Scientist: The target is ferrous iron transport protein A from Vampirovibrio: MQLLQADVGKTLFIRTIADPQAATAAIRLGISSGETVVLAAKVPGGPLVLQRGNVEIALGRDICKHIEVDAE

The starting binder is a nanobody: DVQLVESGGGSVQAGGSLRLSCAASGKIDINYYIGWFRQAPGKEREGVAAGSIKGGKSYYADSVKGRFTVSLDNAENTVYLQMNSLKPEDTALYYCAAFAPPDDDLDEYFMEIYWGQGTQVTVSS

Modelled complex:
Amino acid sequence: MQLLQADVGKTLFIRTIADPQAATAAIRLGISSGETVVLAAKVPGGPLVLQRGNVEIALGRDICKHIEVDAE
Amino acid sequence: DVQLVESGGGSVQAGGSLRLSCAASGKIDINYYIGWFRQAPGKEREGVAAGSIKGGKSYYADSVKGRFTVSLDNAENTVYLQMNSLKPEDTALYYCAAFAPPDDDLDEYFMEIYWGQGTQVTVSS
């Protein structure tokens, strides 16, 4: 499913990041295919907050459209 | 660079109103999102309201639509959350947050997060 469709608090497995520029940027933040993250928060109409370990990462909605995940 | 200080929390009976304030110490850029979050003990952090500074648009979670209103005072560099018709389930620690694009070419993808300390809201039945 698209990341935007996931529920807050779910543990998510990152399947693909379809945009090459977004995928490259995501590697800088440790968010790549095969990683597991928690959807820690959604800003209504705004960015999504992912948690990987002790690090929180805010993603704009445009990159989120290119990210597919599996919920546990 | 941005520090956020919440105020206006407190205790109120169900059906009451509170107005939360979020004062920013740095200049809030036009491209920032300002959001309000809440978290009750043992629950997930919920984004309840947000405002886009540039567009003047406001967004709300379904659980608070029609009851909460977000607004911005540019002159005082302060964001407000007006909470009306409060319910016991609105009891939580309320945080404001600023989401800022970084200075690099990837700012539409990733944003910096500045969190406030939180202010407690307690709604008794």

Where do they meet?

Colleague: Numbering each chain sequentially, the binder's CDR3 lies across target strands bearing Val43, Pro47, Val49 and Ala58, and reaches helices bearing Ala25, Leu29 and Ile63. All structures and outcomes here are computed, not measured. Swaps are always in the binder, and the residues they touch are the target's.

Scientist: What about L106S, E108L, Y109L and F110P? Leu106 grazes Ala25 and Arg28, Glu108 is free, Tyr109 touches Ala22, Gly60 and Ile63, and Phe110 nestles among Ala25, Leu29 and Ile63.

Colleague: Predicted binding is about the same. Leu109 loses contact and Pro110 keeps only Leu29, but Leu108 reaches Gln21, Ala22 and Ile63, perhaps compensating.

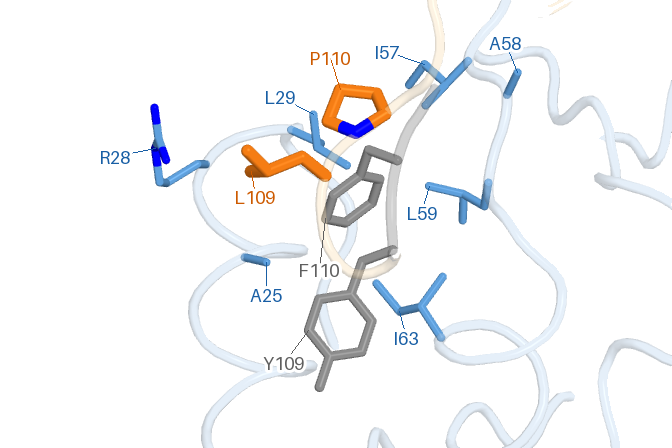
F110P and Y109L near target Leu29 and Ile63, with old side chains gray, new ones orange and target residues blue. The close-ups each come from a single predicted structure, whose polar contacts are dashed; a bond that most other predictions lack is treated as absent in the text.

Scientist: And E108Y with I113R? Ile113 rests on Val49, Glu56 and Ala58.

Colleague: That candidate is predicted to bind more weakly, and cannot be placed reliably. Arginine's charge may suit the greasy Val49 patch poorly, despite Glu56 nearby.

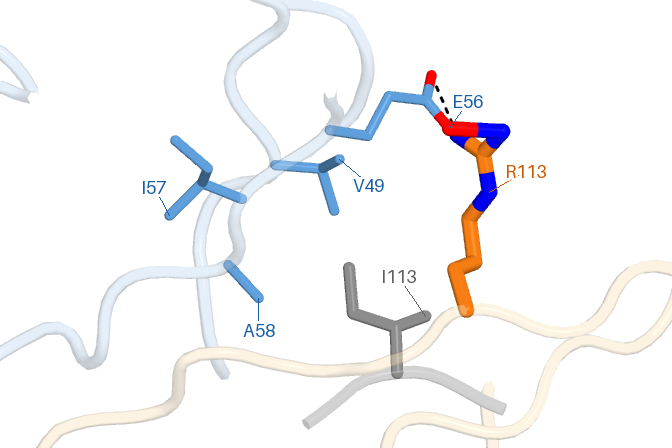
I113R beside target Val49, Glu56 and Ala58.

Scientist: Suppose E108Y comes with L106S, at that grazing leucine?

Colleague: No real change is predicted. Neither new residue makes lasting contact, which points to I113R as the previous candidate's problem.

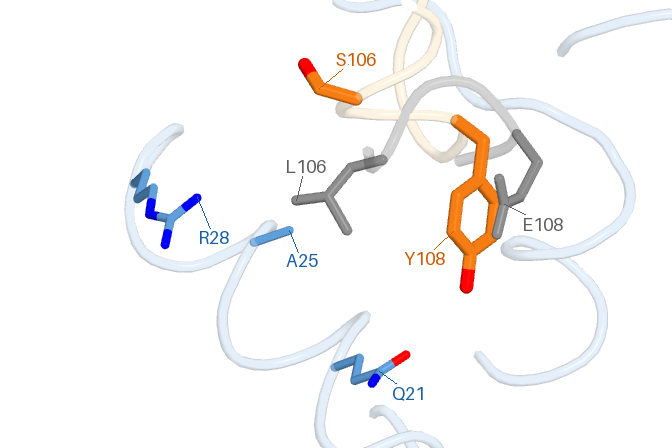
E108Y and L106S near target Gln21, Ala25 and Arg28.

Scientist: A50S and I113F? Ala50 touches Pro44, and Ile113 the Val49 patch.

Colleague: Modelled binding stays about level. Ser50 hydrogen-bonds to Pro44's backbone and Phe113 trades Val49 for Ile57, while the binder's Phe110 loses some packing. Gains and losses may cancel.

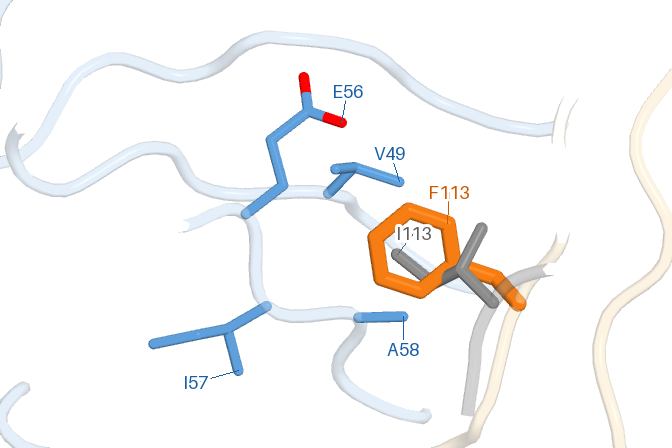
I113F beside target Val49, Ile57 and Ala58.

Scientist: Y33I and M111Y? Tyr33, in CDR1, touches Gly46 and Pro47. Met111 lies against Pro47 and forms a backbone hydrogen bond with Ala58.

Colleague: This pair is predicted to bind more tightly and becomes the running best. Ile33 keeps Pro47, while Tyr111 keeps methionine's contacts and adds Gly60. A flat ring may cover that surface better, though either swap could be responsible.

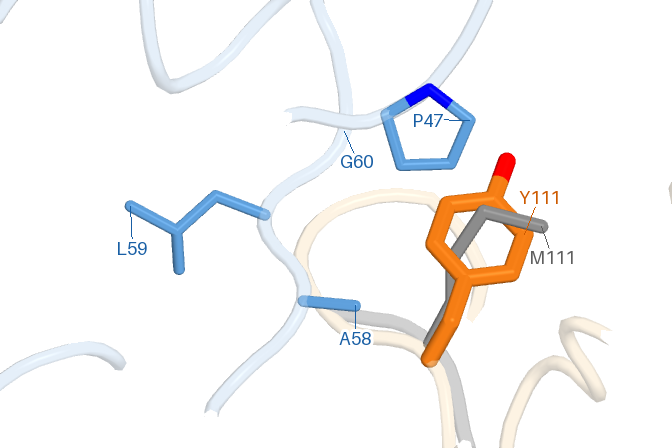
M111Y near target Pro47, Ala58 and Gly60.

Scientist: From there, L106D, Y109R, F110M and Y111S? Leu106 brushes Arg28, Tyr109 touches Gln21, Ala25 and Ile63, Phe110 touches Leu29, and Tyr111 covers Pro47 and Gly60.

Colleague: The prediction is weaker binding. Arg109 and Met110 still reach the helices, and the backbone bonds survive, but both Ser111 and the binder's Ile33 lose Pro47. Uncovering that proline is a plausible cost.

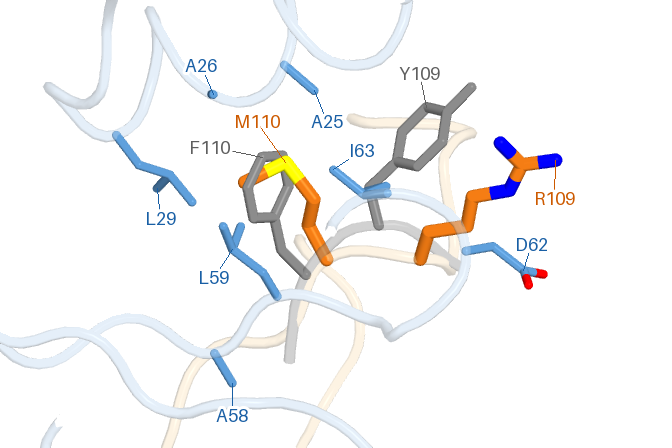
Y109R and F110M near target Leu29, Asp62 and Ile63.

Scientist: F99S and Y109F? Phe99 sits on Val43, Pro47, Val49 and Ala58, and Tyr109 against the helices.

Colleague: They are predicted to bind far more weakly, with no dependable arrangement. Position 109 loses only a hydroxyl, so I suspect serine leaves a hollow over the hydrophobic strands.

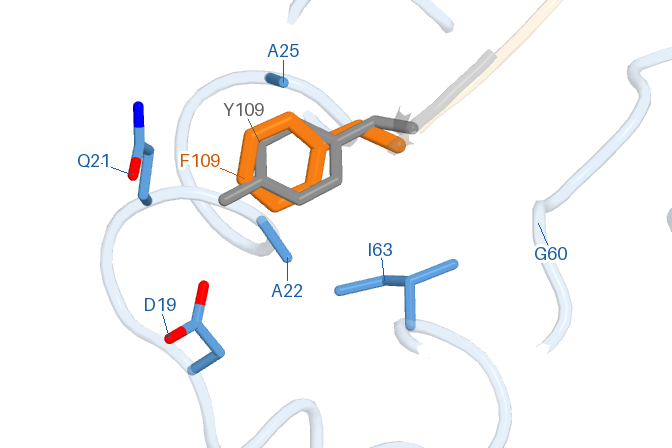
Y109F near target Gln21, Ala25 and Ile63.

Scientist: How about I33Q, Y59E, F99L and I113D? Ile33 touches Pro47, Tyr59 touches Pro44 and Gly45, and Phe99 and Ile113 share Val49 and Ala58.

Colleague: Much weaker binding is expected, and the complex is too uncertain to read. Polar or charged groups facing nonpolar surface could hurt, as could losing the ring at 99.

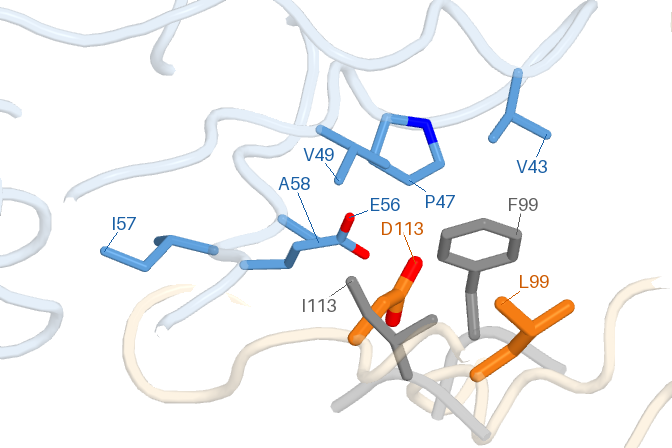
F99L and I113D near target Val43, Val49 and Glu56.

Scientist: F99W and Y111F, at the rings sharing Pro47?

Colleague: The candidate is predicted to bind far more weakly, and finds no convincing position. Tryptophan may be too bulky, or the tyrosine hydroxyl may matter.

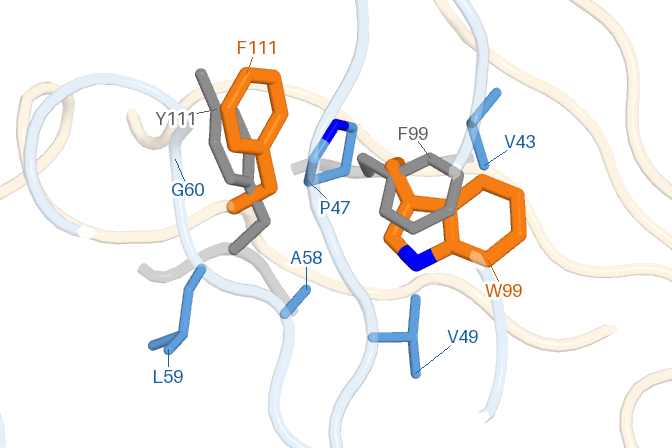
F99W and Y111F around target Pro47 and Ala58.

Scientist: Then Y111F with D105S, where Asp105 has no steady partner?

Colleague: Predicted binding hardly moves. Phe111 keeps Pro47, Gly60 and the Ala58 backbone bond. The hydroxyl looks dispensable, implicating F99W in the previous candidate.

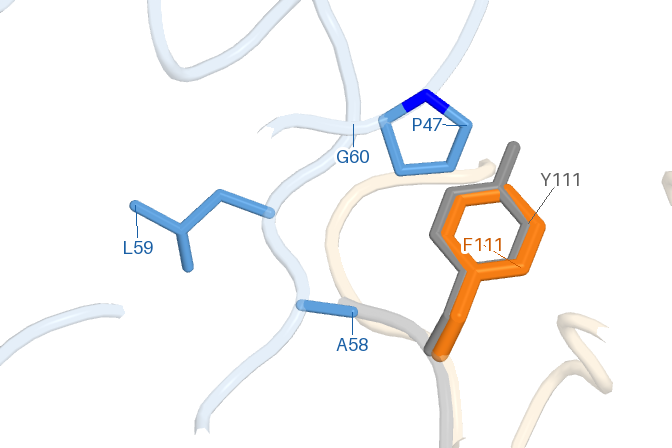
Y111F near target Pro47, Ala58 and Gly60.

Scientist: F99M, F110W, Y111V and I113F? Phe110 touches Leu29, and the others cover the strands around Pro47 and Val49.

Colleague: A large weakening is predicted, without a trustworthy structure. All remain hydrophobic, so shape probably matters too, but I cannot single out a swap.

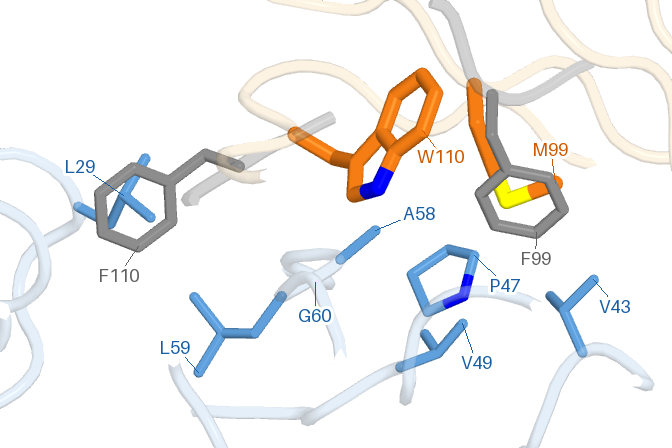
F99M and F110W near target Leu29, Val43 and Pro47.

Scientist: F99Y, Y109W, Y111N and I113L? Tyr109 meets the helices, and the rest that same strand patch.

Colleague: These are predicted to bind much more weakly, with the placement unresolved. Tyr99 and Asn111 might both press polar groups onto nonpolar surface.

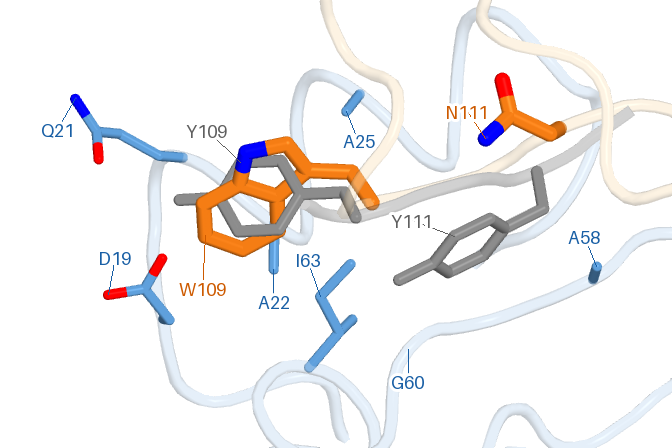
Y109W and Y111N near target Ala25, Ala58 and Gly60.

Scientist: Just F99Y and Y109D, at the Val43 and Ile63 contacts?

Colleague: Again the model gives far weaker binding and no reliable complex. Burying the new hydroxyl may be costly, and Asp109 could be repelled by the target's Asp19 or Asp62.

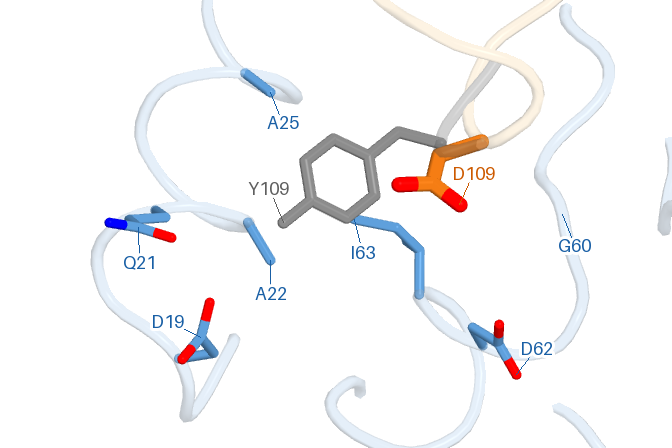
Y109D near target Asp19, Asp62 and Ile63.

Scientist: G35A in CDR1 and P102I in CDR3? Neither old residue has a steady contact.

Colleague: Together they are predicted to bind more tightly, giving a new running best. Ala35 reaches Val43, perhaps filling a small gap. Ile102 makes no lasting contact, but the binder's Asp103 gains a salt bridge to Arg28, possibly because removing proline lets the loop shift.

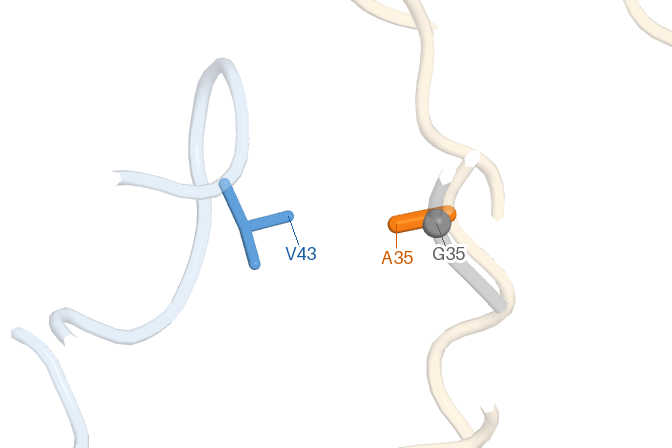
G35A beside target Val43.

Scientist: On that design, I33T, F99Y, D103G and F110M? Ile33 touches Pro47, Phe99 the strand patch, Asp103 Arg28, and Phe110 Ala25, Ala26, Leu29 and Ile63.

Colleague: Binding is predicted to weaken. Thr33 and Gly103 lose their partners, Tyr99 slips off Val49 and Ala58, and Met110 holds only Leu29. Thinner packing on both strands and helices probably contributes.

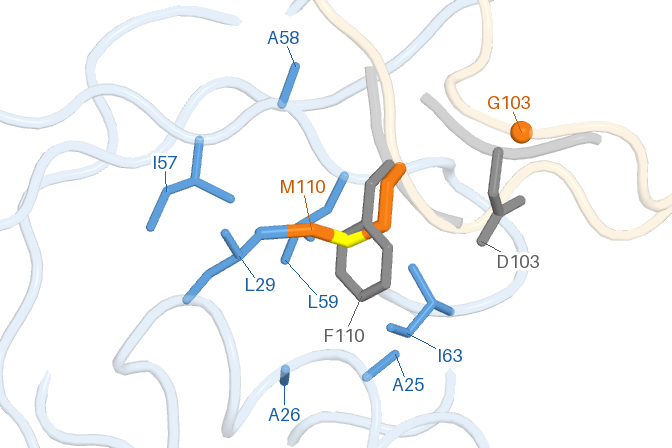
F110M and D103G near target Ala25, Leu29 and Ile63.

Scientist: A35V, A50M, D103Q and I113L? Ala35 touches Val43, Ala50 skims Val43 and Pro44, Asp103 pairs with Arg28, and Ile113 touches Val49 and Ala58.

Colleague: This one is predicted to bind more weakly. Val35 keeps Val43, and Met50 and Leu113 widen their contacts, but Gln103 only brushes Arg28. The lost salt bridge or crowding near Val43 could explain it.

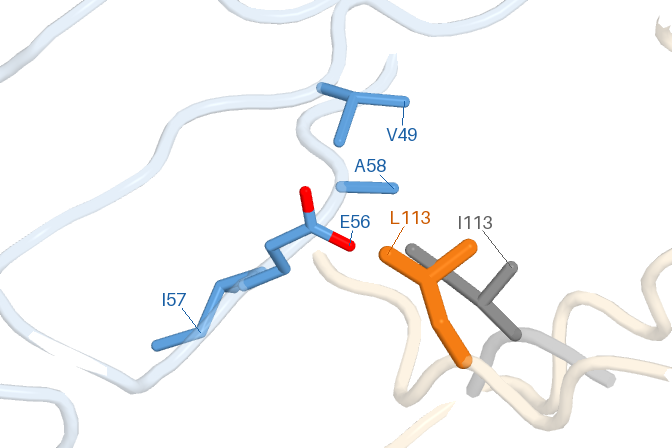
I113L beside target Val49, Glu56 and Ile57.

Scientist: K57R, E108D, Y109G and I113V? Lys57 is free, Glu108 grazes Gly60, Tyr109 lies on the helices and bonds to Gly60's backbone, and Ile113 touches Val49 and Ala58.

Colleague: Tighter binding is predicted, so this becomes the running best. Arg57 stays free and Val113 keeps both partners. Gly109 retains the backbone bond, Asp108 hydrogen-bonds to Arg61's backbone despite Asp62's like charge, and the binder's Ile102 now reaches Leu29 and Ile57. Shedding the ring may let the loop settle, though no swap is isolated.

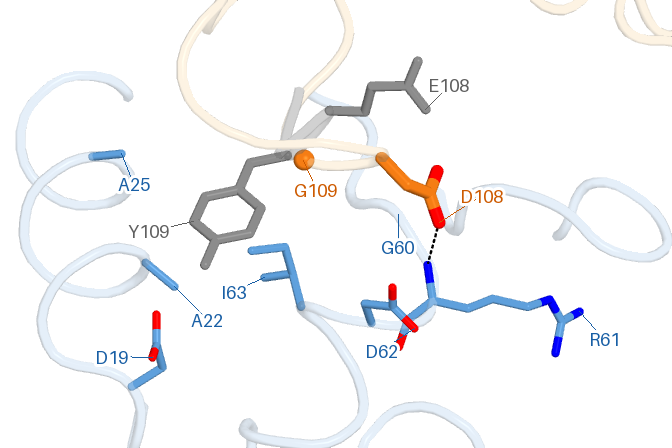
Y109G and E108D near target Gly60, Arg61 and Asp62.

Scientist: I33A and F110Y? Ile33 touches Pro47, and Phe110 sits among Ala22, Ala25, Ala26, Leu29, Leu59 and Ile63.

Colleague: They are predicted to bind far more weakly. Ala33 loses Pro47. Tyr110 hydrogen-bonds to Ala22's backbone but leaves Ala26, while the binder's Ile102 loses Leu29 and its Val113 loses Ala58. The new bond apparently cannot repay the lost packing.

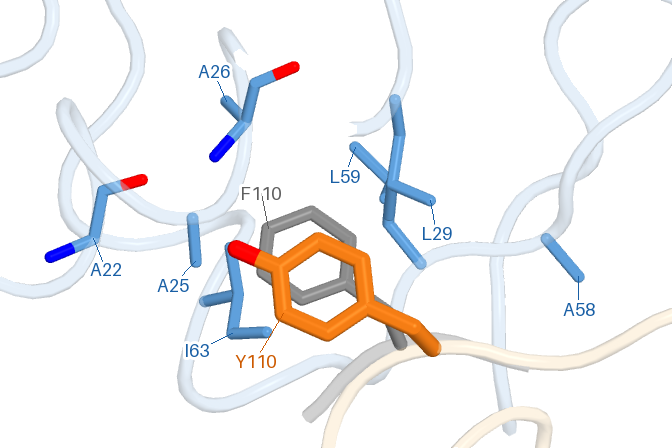
F110Y among target Ala22, Ala26, Leu29 and Ile63.

Scientist: Which design is best overall?

Colleague: The one carrying Y33I, G35A, K57R, P102I, E108D, Y109G, M111Y and I113V: DVQLVESGGGSVQAGGSLRLSCAASGKIDINYIIAWFRQAPGKEREGVAAGSIKGGRSYYADSVKGRFTVSLDNAENTVYLQMNSLKPEDTALYYCAAFAPIDDDLDDGFYEVYWGQGTQVTVSS

It is predicted to bind far more tightly than the start, with moderate confidence in its interface.

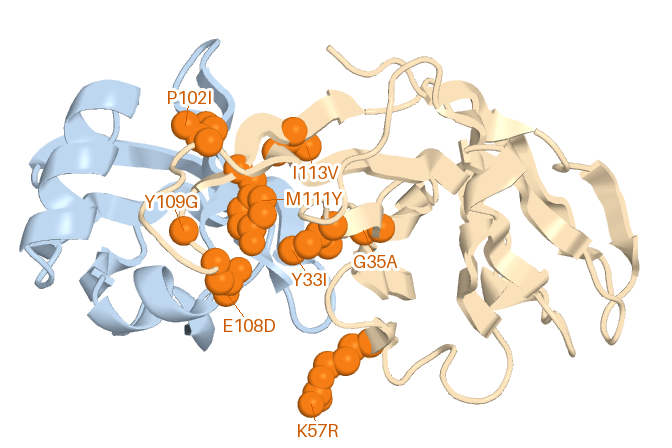
The final complex, with the target pale blue, the binder pale orange and changed side chains as orange spheres.

Scientist: So what does this target want?

Colleague: The predictions favor closely fitted hydrophobic cover on the strands. That means phenylalanine at binder position 99, since every candidate replacing it fares worse, though always alongside other swaps. They also favor an aromatic ring at 111 and isoleucine at 33 over the target's Pro47, alanine at 35 against Val43, and a nonpolar residue such as valine at 113.

Toward the helices, the favored design has Phe110 and Ile102 against the target's Leu29, with Asp108 bonded to Arg61's backbone. Backbone bonds from binder positions 109 and 111 to Gly60 and Ala58 persist, and 109 needs no side chain. The predictions argue against charge at 113, small or polar residues at 33 and 111, and probably losing Asp103. Extra contacts alone do not ensure tighter predicted binding.